Engineer: The target site has a tryptophan on a helix, set among arginines and tyrosines. The protein is a polymerase nucleotidyl transferase domain-containing protein from Thermococcus barophilus, possibly just one domain of it.

The target sequence is: MLEEVKRIILEESSKLGITVENVILFGSRARGNYRKDSDWDILIIVKEPLSRTEYRELWRRIYEKVELPADILIVSKKDFEKLKGLKGYVYYYASKEGVKI

The starting minibinder, 93 residues long, is: GEEEVASRVLEIAEEFLDEIEGMSFKEAKKAFEKRLKEEGPEDAAEAADRYAREFMALEALEKSNDDSELALSAAEQQLMRILSRAYRRERRQ

The two are predicted to dock like this:
Amino acid sequence: MLEEVKRIILEESSKLGITVENVILFGSRARGNYRKDSDWDILIIVKEPLSRTEYRELWRRIYEKVELPADILIVSKKDFEKLKGLKGYVYYYASKEGVKI
Amino acid sequence: GEEEVASRVLEIAEEFLDEIEGMSFKEAKKAFEKRLKEEGPEDAAEAADRYAREFMALEALEKSNDDSELALSAAEQQLMRILSRAYRRERRQ
Repeated sequence: MLEEVKRIILEESSKLGITVENVILFGSRARGNYRKDSDWDILIIVKEPLSRTEYRELWRRIYEKVELPADILIVSKKDFEKLKGLKGYVYYYASKEGVKI
Repeated sequence: GEEEVASRVLEIAEEFLDEIEGMSFKEAKKAFEKRLKEEGPEDAAEAADRYAREFMALEALEKSNDDSELALSAAEQQLMRILSRAYRRERRQ
């Protein structure tokens, strides 16, 4: 299940020339305290900053092919390092509880 | 299925980004909240209220003069996240 999600992410990224550094599951599914209808929070850390056009295209490709109800976040490593310091923001929680997949 | 959700989310996100061009982050945040209430699925407005703390964190990043482009990009991703969750719930009914 998560292996298939990772495979889709890596495949679609490669087609667009985008290098993925990490794929991280976070949120209730990573903590183990999820409800049946909880979304899967997926963070994709890419090597280089993406243009907004690249971001939206990769997001669309992954979202359309993944078979589970996923929330997809895509961020460069540089930007993740800045955003993870913002308490109350999603990247802070991903840095604290995220599980590499 | 998910293609329809993705298309609706991207349509709203693209229109929003065109709308906010040249705005301050504070103005863009107000425009974001208004658009969700007027054009999003019913759940999206409630979801935006629940994510208000996250928008405050992005506003603080922008105010520090650290990276307004990063703050706006992160706001777009938050919009897409809120919309996709809301549209998925709407479809499950």

How does it sit on the site?

Analyst: Binder helices 1 and 4 flank that tryptophan, the target's Trp59. Helix 4 also reaches the target's Asp39, Asp41 and Asp71, while helix 3 meets a target loop bearing Leu86 and Tyr89. All structures and outcomes here are computed, and would need confirming by experiment. Each design is compared with the incumbent, the best binder so far.

Engineer: Is Glu14Asp with Leu70Thr harmful or helpful?

Analyst: Harmful, by prediction. In helix 1, the shorter Asp14 forms salt bridges with target Arg52 and Arg56 but no longer packs against Arg56. In helix 4, Thr70 gains a hydrogen bond to target Asp79 but gives up leucine's contact with Lys82. Both edits trade packing for polar contacts, and either could be the cost.

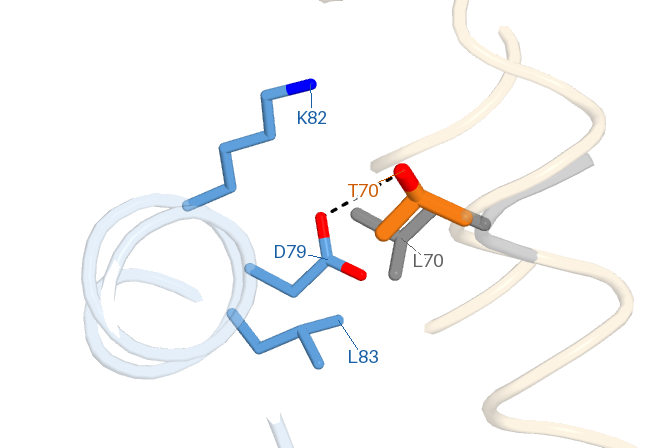
Leu70Thr beside target Asp79, Lys82 and Leu83, with the old side chain gray, the new one orange and target residues blue. Each close-up shows one of several predicted models, with close polar atoms joined by dashes; the text counts only contacts that most of the models share.

Engineer: Which describes Glu54Leu with Arg88Trp: a stronger binder than the incumbent, or a weaker one?

Analyst: A far weaker one, as modelled, with no reliable placement on the target. Glu54 in helix 3 normally rests on target Tyr89. Arg88 in helix 4 pairs with target Asp39 and Asp71 and hydrogen-bonds to Tyr63 and the Ala70 backbone. Tryptophan cannot supply that charge, a plausible cause, though the edits are not separated.

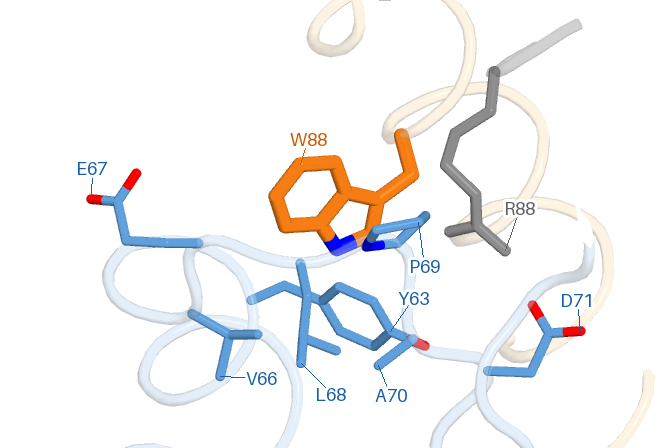
Arg88Trp with target Tyr63, Pro69, Ala70 and Asp71.

Engineer: Does Ala57Val with Glu76Arg bind more tightly or more loosely?

Analyst: More tightly, the predictions say, so this becomes the incumbent. Ala57 in helix 3 only grazes the target loop, whereas the larger valine settles against Leu86, Gly88 and Tyr89. In helix 4, position 76 exchanges a salt bridge with target Arg56 for packing on Tyr55, and binder Glu14 now also engages target Arg52. Better filling of the interface may explain the gain, but neither edit can take sole credit.

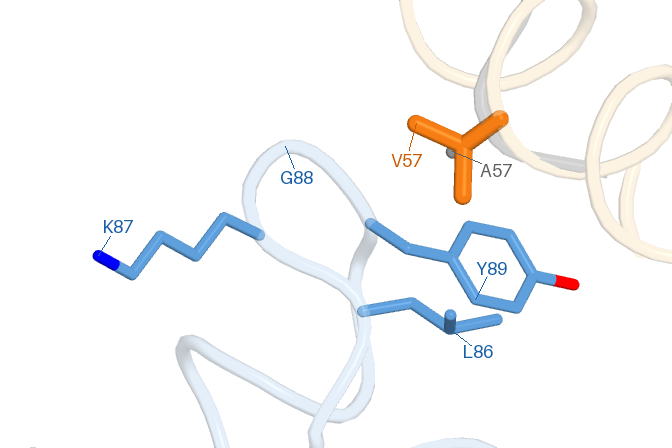
Ala57Val against the target loop from Leu86 to Tyr89.

Engineer: How does Leu58Ile with Arg81Trp fare?

Analyst: It is predicted to fare far worse. Ile58 in helix 3 keeps leucine's contact with target Tyr89. Trp81 in helix 4 touches target Phe26, Leu73 and Val90, but forfeits arginine's salt bridges with Asp41 and Asp71. A bulky neutral ring against those acids is the likelier culprit, despite its wider contact.

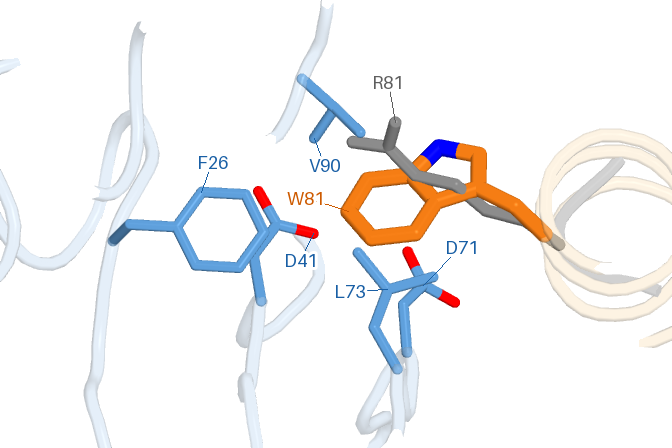
Arg81Trp among target Phe26, Asp41, Asp71, Leu73 and Val90.

Engineer: Does Val57Phe help or harm?

Analyst: Neither, apparently; predicted binding is about the same, and valine stays. The ring keeps contact with target Gly88 and Tyr89 but leaves Leu86. There seems to be room for a larger side chain, with no reward for it.

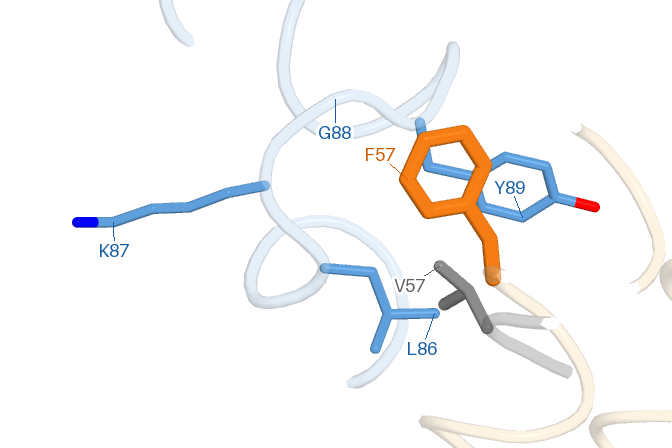
Val57Phe beside target Leu86, Lys87, Gly88 and Tyr89.

Engineer: Is Ala6Phe with Met80Ile a stronger binder or a weaker one?

Analyst: A much weaker one, by computation. Ala6 in helix 1 sits against target Tyr63. Phenylalanine adds Trp59 and Arg60, but binder Glu3, Val5 and Val9 lose their packing, as though the ring props the helix away. Ile80 in helix 4 retains methionine's partners, target Tyr55 and Trp59, though its branched shape could also contribute.

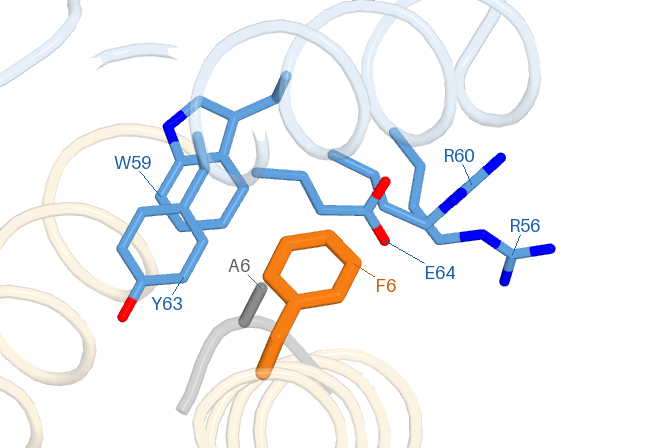
Ala6Phe with target Arg56, Trp59, Arg60, Tyr63 and Glu64.

Engineer: Does Leu17Trp tighten or loosen binding?

Analyst: It is expected to loosen it. Either side chain in this helix 1 position lies against target Arg52, so the ring finds no new partner. Meanwhile binder Glu14 stops packing on Arg52, and binder Arg81 loses its bridge to target Asp41. The bulk may disturb the surrounding fit.

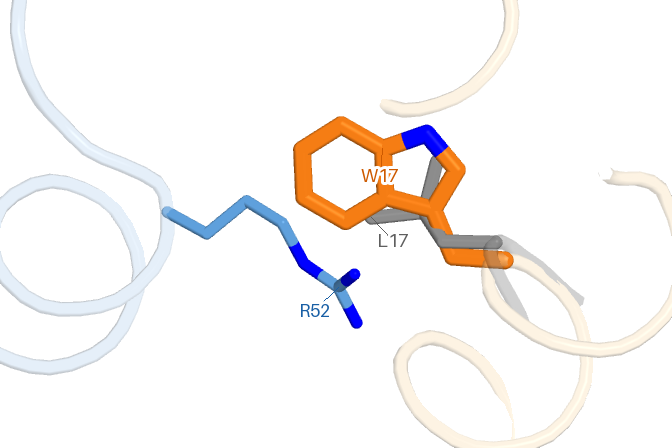
Leu17Trp next to target Arg52.

Engineer: How does Leu58Phe compare?

Analyst: About equally in the predictions, so leucine stays. Phenylalanine also rests on target Tyr89, while a few contacts elsewhere lapse, including the bridge from binder Glu14 to target Arg56. Either hydrophobic side chain appears adequate here.

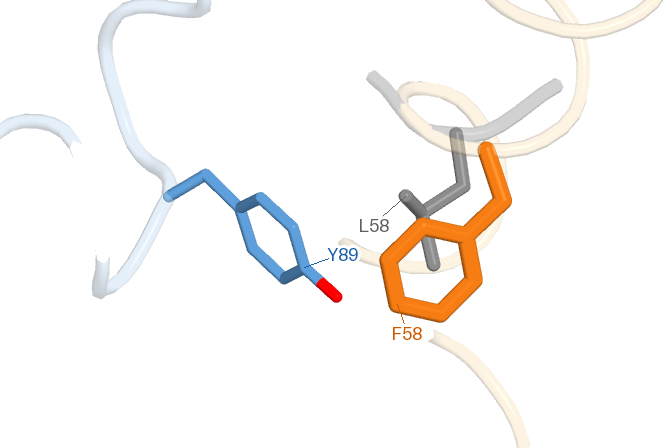
Leu58Phe against target Tyr89.

Engineer: Is Glu14Asp with Gln78Ala helpful or harmful?

Analyst: Harmful, as computed. Asp14 preserves the salt bridges with target Arg52 and Arg56 but again stops packing on Arg56. Ala78 in helix 4 loses glutamine's contact with target Tyr89. Both designs containing Asp14 fall behind, hinting that glutamate's length matters, although each carries another edit.

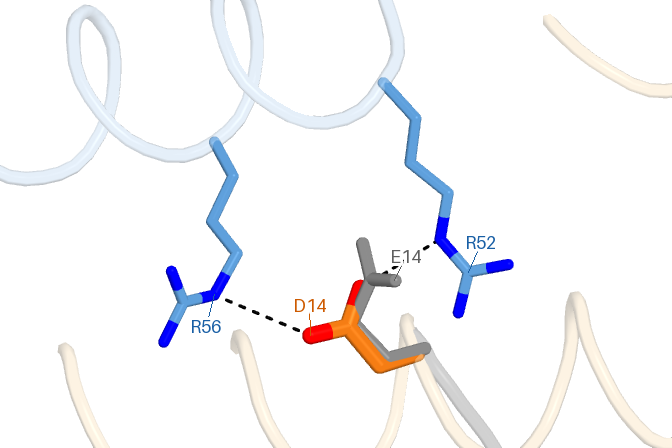
Glu14Asp with target Arg52 and Arg56.

Engineer: Does Ala6Thr make a stronger binder or a weaker one?

Analyst: A weaker one, by prediction. Threonine reaches beyond target Tyr63 to Trp59, Arg60 and Glu64, yet binder Glu3 and Val5 lose their packing, as they do with phenylalanine. This suggests that a small residue lets helix 1 lie close. Threonine's branching also suits a helix less well than alanine does.

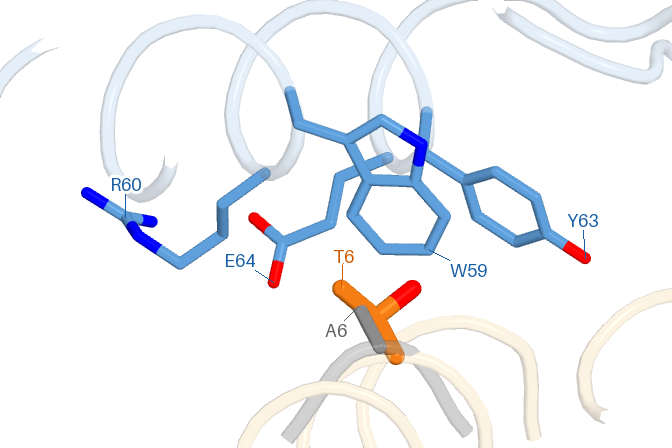
Ala6Thr among target Trp59, Arg60, Tyr63 and Glu64.

Engineer: Does Ser7Trp with Arg85His bind more tightly or more loosely?

Analyst: More loosely, as modelled. Position 7 in helix 1 has no lasting target contact with either residue. Arg85 in helix 4 bridges target Asp39, Asp41 and Asp71, whereas the shorter, mostly neutral histidine only brushes Asp39 and Asp71. Binder Arg81 also loses its bridge to Asp71. A poorer hold on this patch could be responsible, but Trp7 cannot be excluded.

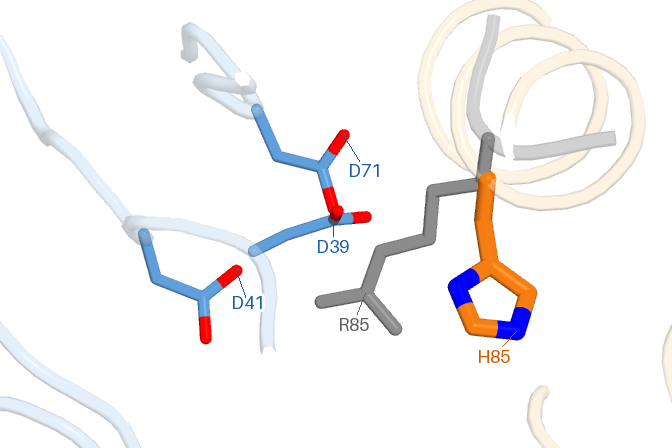
Arg85His near target Asp39, Asp41 and Asp71.

Engineer: How does Leu10His fare against the incumbent?

Analyst: Far worse in the predictions, which no longer settle on a dependable complex. Leu10 in helix 1 nestles against target Trp59, Arg56 and Arg60. A polar ring is probably a poor substitute for leucine against an indole and the hydrocarbon stems of arginines.

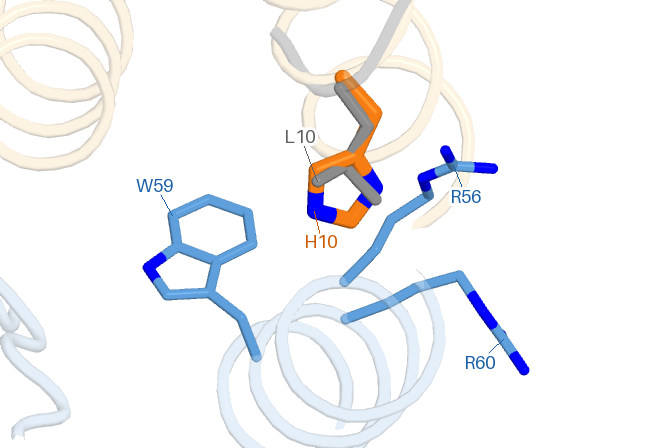
Leu10His with target Arg56, Trp59 and Arg60.

Engineer: Is Asp18Trp harmful or helpful?

Analyst: Very harmful, by prediction. Asp18 in helix 1 forms a salt bridge with target Arg52, and tryptophan makes no stable contact in its place. Binder Glu14 loses its packing on target Arg52 and Arg56, and binder Arg76 ends up near the like charge of Arg52. The acid seems to help organize this positive patch.

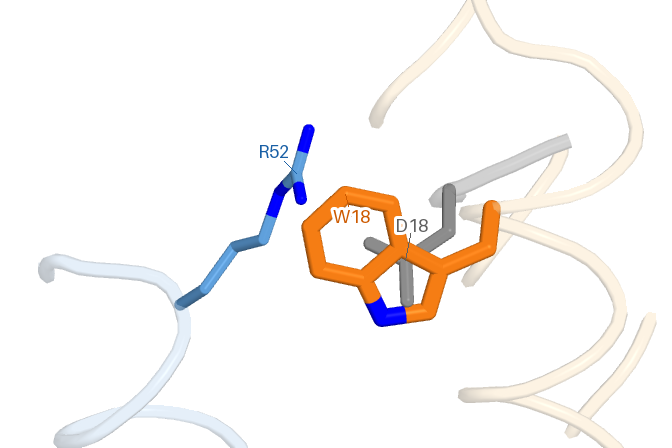
Asp18Trp near target Arg52.

Engineer: Is the Arg85Gln variant stronger or weaker?

Analyst: Neither; it is expected to bind equivalently, and arginine stays. Glutamine gives up the salt bridges with target Asp39, Asp41 and Asp71, but still packs on Asp71 and hydrogen-bonds to it. So charge at 85 looks dispensable, and lost charge alone is unlikely to explain the histidine design.

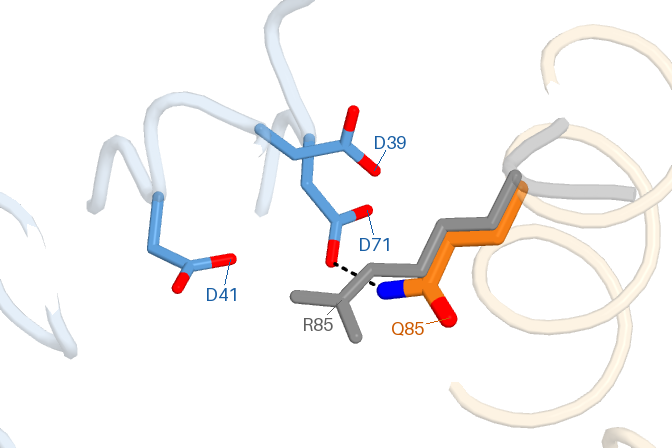
Arg85Gln beside target Asp39, Asp41 and Asp71.

Engineer: Is binding tighter or looser with Glu54Val and Val57Tyr?

Analyst: Looser, as computed. Val54 loses glutamate's contact with target Tyr89. Tyr57 packs on Tyr89 and makes a backbone hydrogen bond with it, but leaves Leu86 and Gly88, while binder Leu58 and Ala74 come off Tyr89. Since phenylalanine is tolerated at 57, ring size alone is an unlikely cause; the hydroxyl or the edit at 54 may matter.

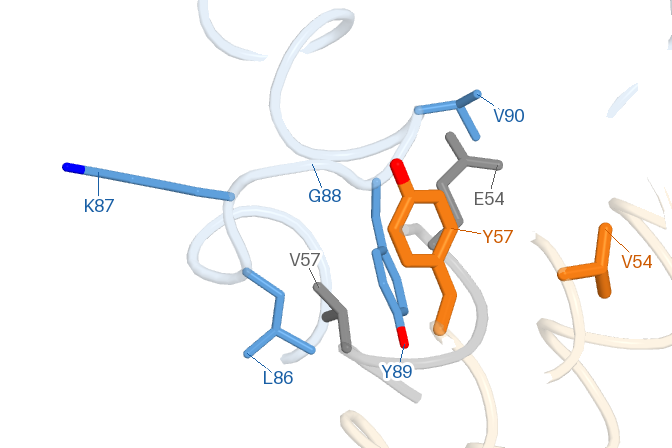
Val57Tyr and Glu54Val along the target stretch from Leu86 to Val90.

Engineer: How does Leu61Tyr fare?

Analyst: It is predicted to fare far better, and becomes the incumbent. Leu61 in helix 3 touches only target Leu86, whereas tyrosine spans Leu83 and Leu86. Binder Arg88 also gains a hydrogen bond to target Tyr63, though binder Val57 and Ala74 lose contact with target Tyr89. Broader cover of the hydrophobic leucine pair is the likely benefit.

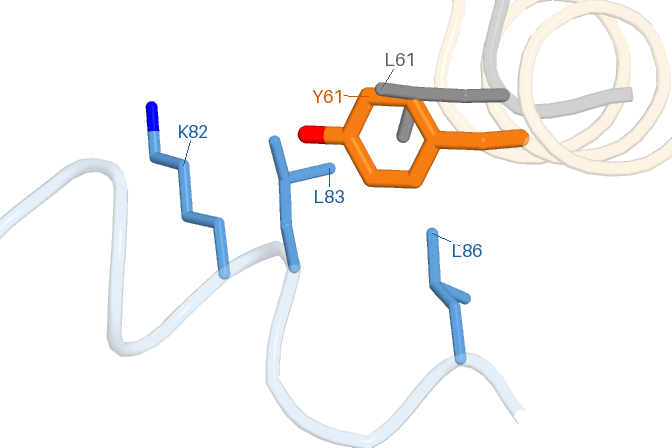
Leu61Tyr with target Lys82, Leu83 and Leu86.

Engineer: Does Glu39Phe with Ser73His harm or help?

Analyst: It harms predicted binding greatly. Position 39 in helix 2 stays clear of the target, while His73 in helix 4 adds packing on target Tyr55, where serine has no regular contact. Other contacts are gained too, so the interface contacts do not explain this result.

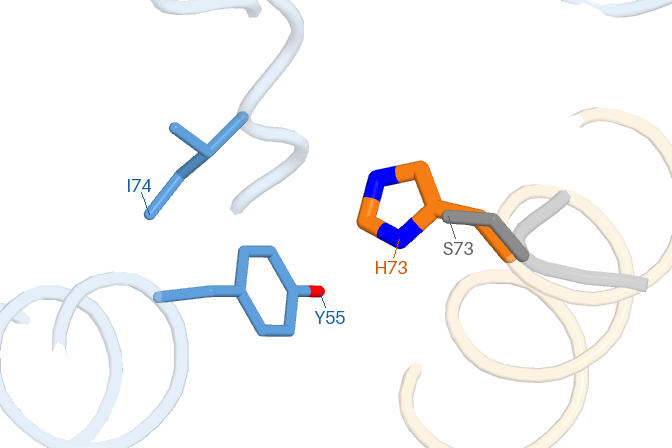
Ser73His beside target Tyr55 and Ile74.

Engineer: Is Glu2Ile with Leu17Gln stronger or weaker than the incumbent?

Analyst: Weaker, as modelled. Near the start of helix 1, Ile2 keeps contact with target Tyr63 and adds Glu64. Gln17 still packs on target Arg52 and adds a hydrogen bond, but binder Glu14 stops packing on target Arg56. That loss may contribute, though neither edit is isolated.

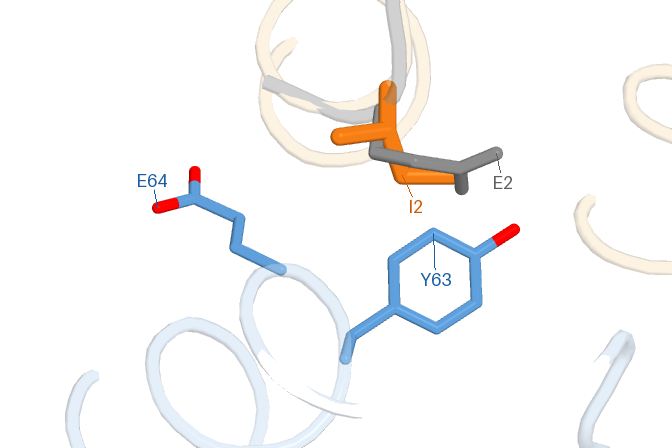
Glu2Ile with target Tyr63 and Glu64.

Engineer: Does Glu3Ala with Tyr61Phe bind more tightly or more loosely?

Analyst: More loosely, by prediction. Ala3 in helix 1 removes a like charge beside target Glu64, which would ordinarily help. Phe61 still covers target Leu83 and Leu86, while binder Arg81 loses its bridge to target Asp41. Tyrosine's hydroxyl or glutamate's length might matter, but the contacts leave this unresolved.

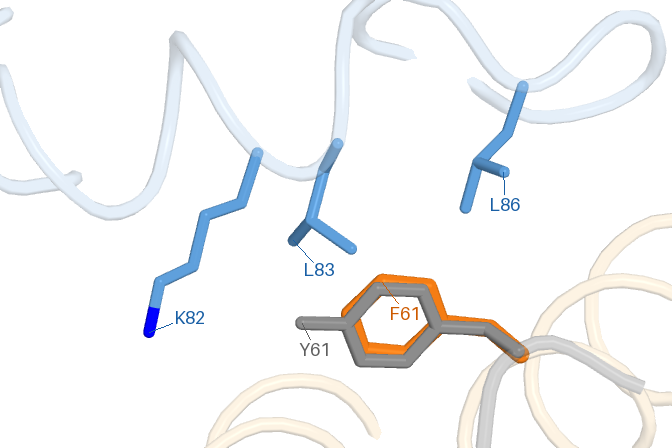
Tyr61Phe beside target Lys82, Leu83 and Leu86.

Engineer: Which design is best overall?

Analyst: The one carrying Ala57Val, Leu61Tyr and Glu76Arg. Its modelled interface is confident, and it is predicted to bind far better than the start.

Its sequence is: GEEEVASRVLEIAEEFLDEIEGMSFKEAKKAFEKRLKEEGPEDAAEAADRYAREFMVLEAYEKSNDDSELALSAARQQLMRILSRAYRRERRQ

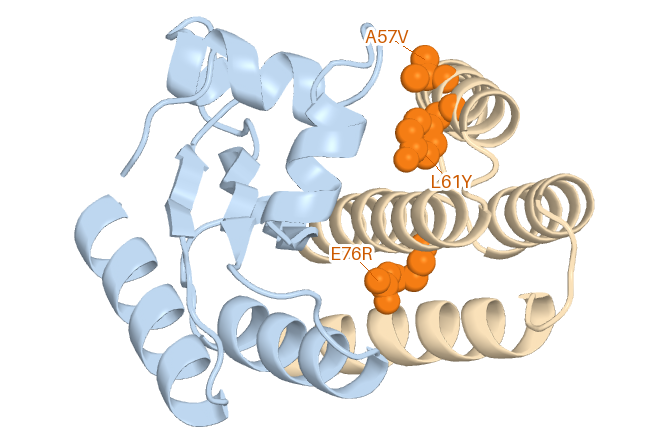
The whole final complex, with the target pale blue, the binder pale orange and side chains that differ from the start as orange spheres.

Engineer: What does this target want from a binder?

Analyst: Along helix 1, the predictions favor a small alanine at 6 against target Tyr63 and a leucine at 10 against Trp59. Facing target Arg52 and Arg56, they favor leucine at 17 and acids at 18 and, less certainly, 14.

In helix 3, the clearest predicted gain is tyrosine at 61 over target Leu83 and Leu86. Valine or phenylalanine suits 57, and leucine or phenylalanine suits 58, along the loop bearing Tyr89.

In helix 4, the favored design places Leu70 against target Leu83, Arg76 on Tyr55 and Met80 on Tyr55 and Trp59. Arginines at 81 and 88 face the target's aspartates, and 85 accepts glutamine too. Apart from 85, that evidence comes from paired edits.

The predictions argue against enlarging position 6, putting a polar ring at 10, placing tryptophan at 17 or 18, and probably replacing Arg81 or Arg88 with neutral bulk. An added contact seems to be worth little when it displaces its neighbors.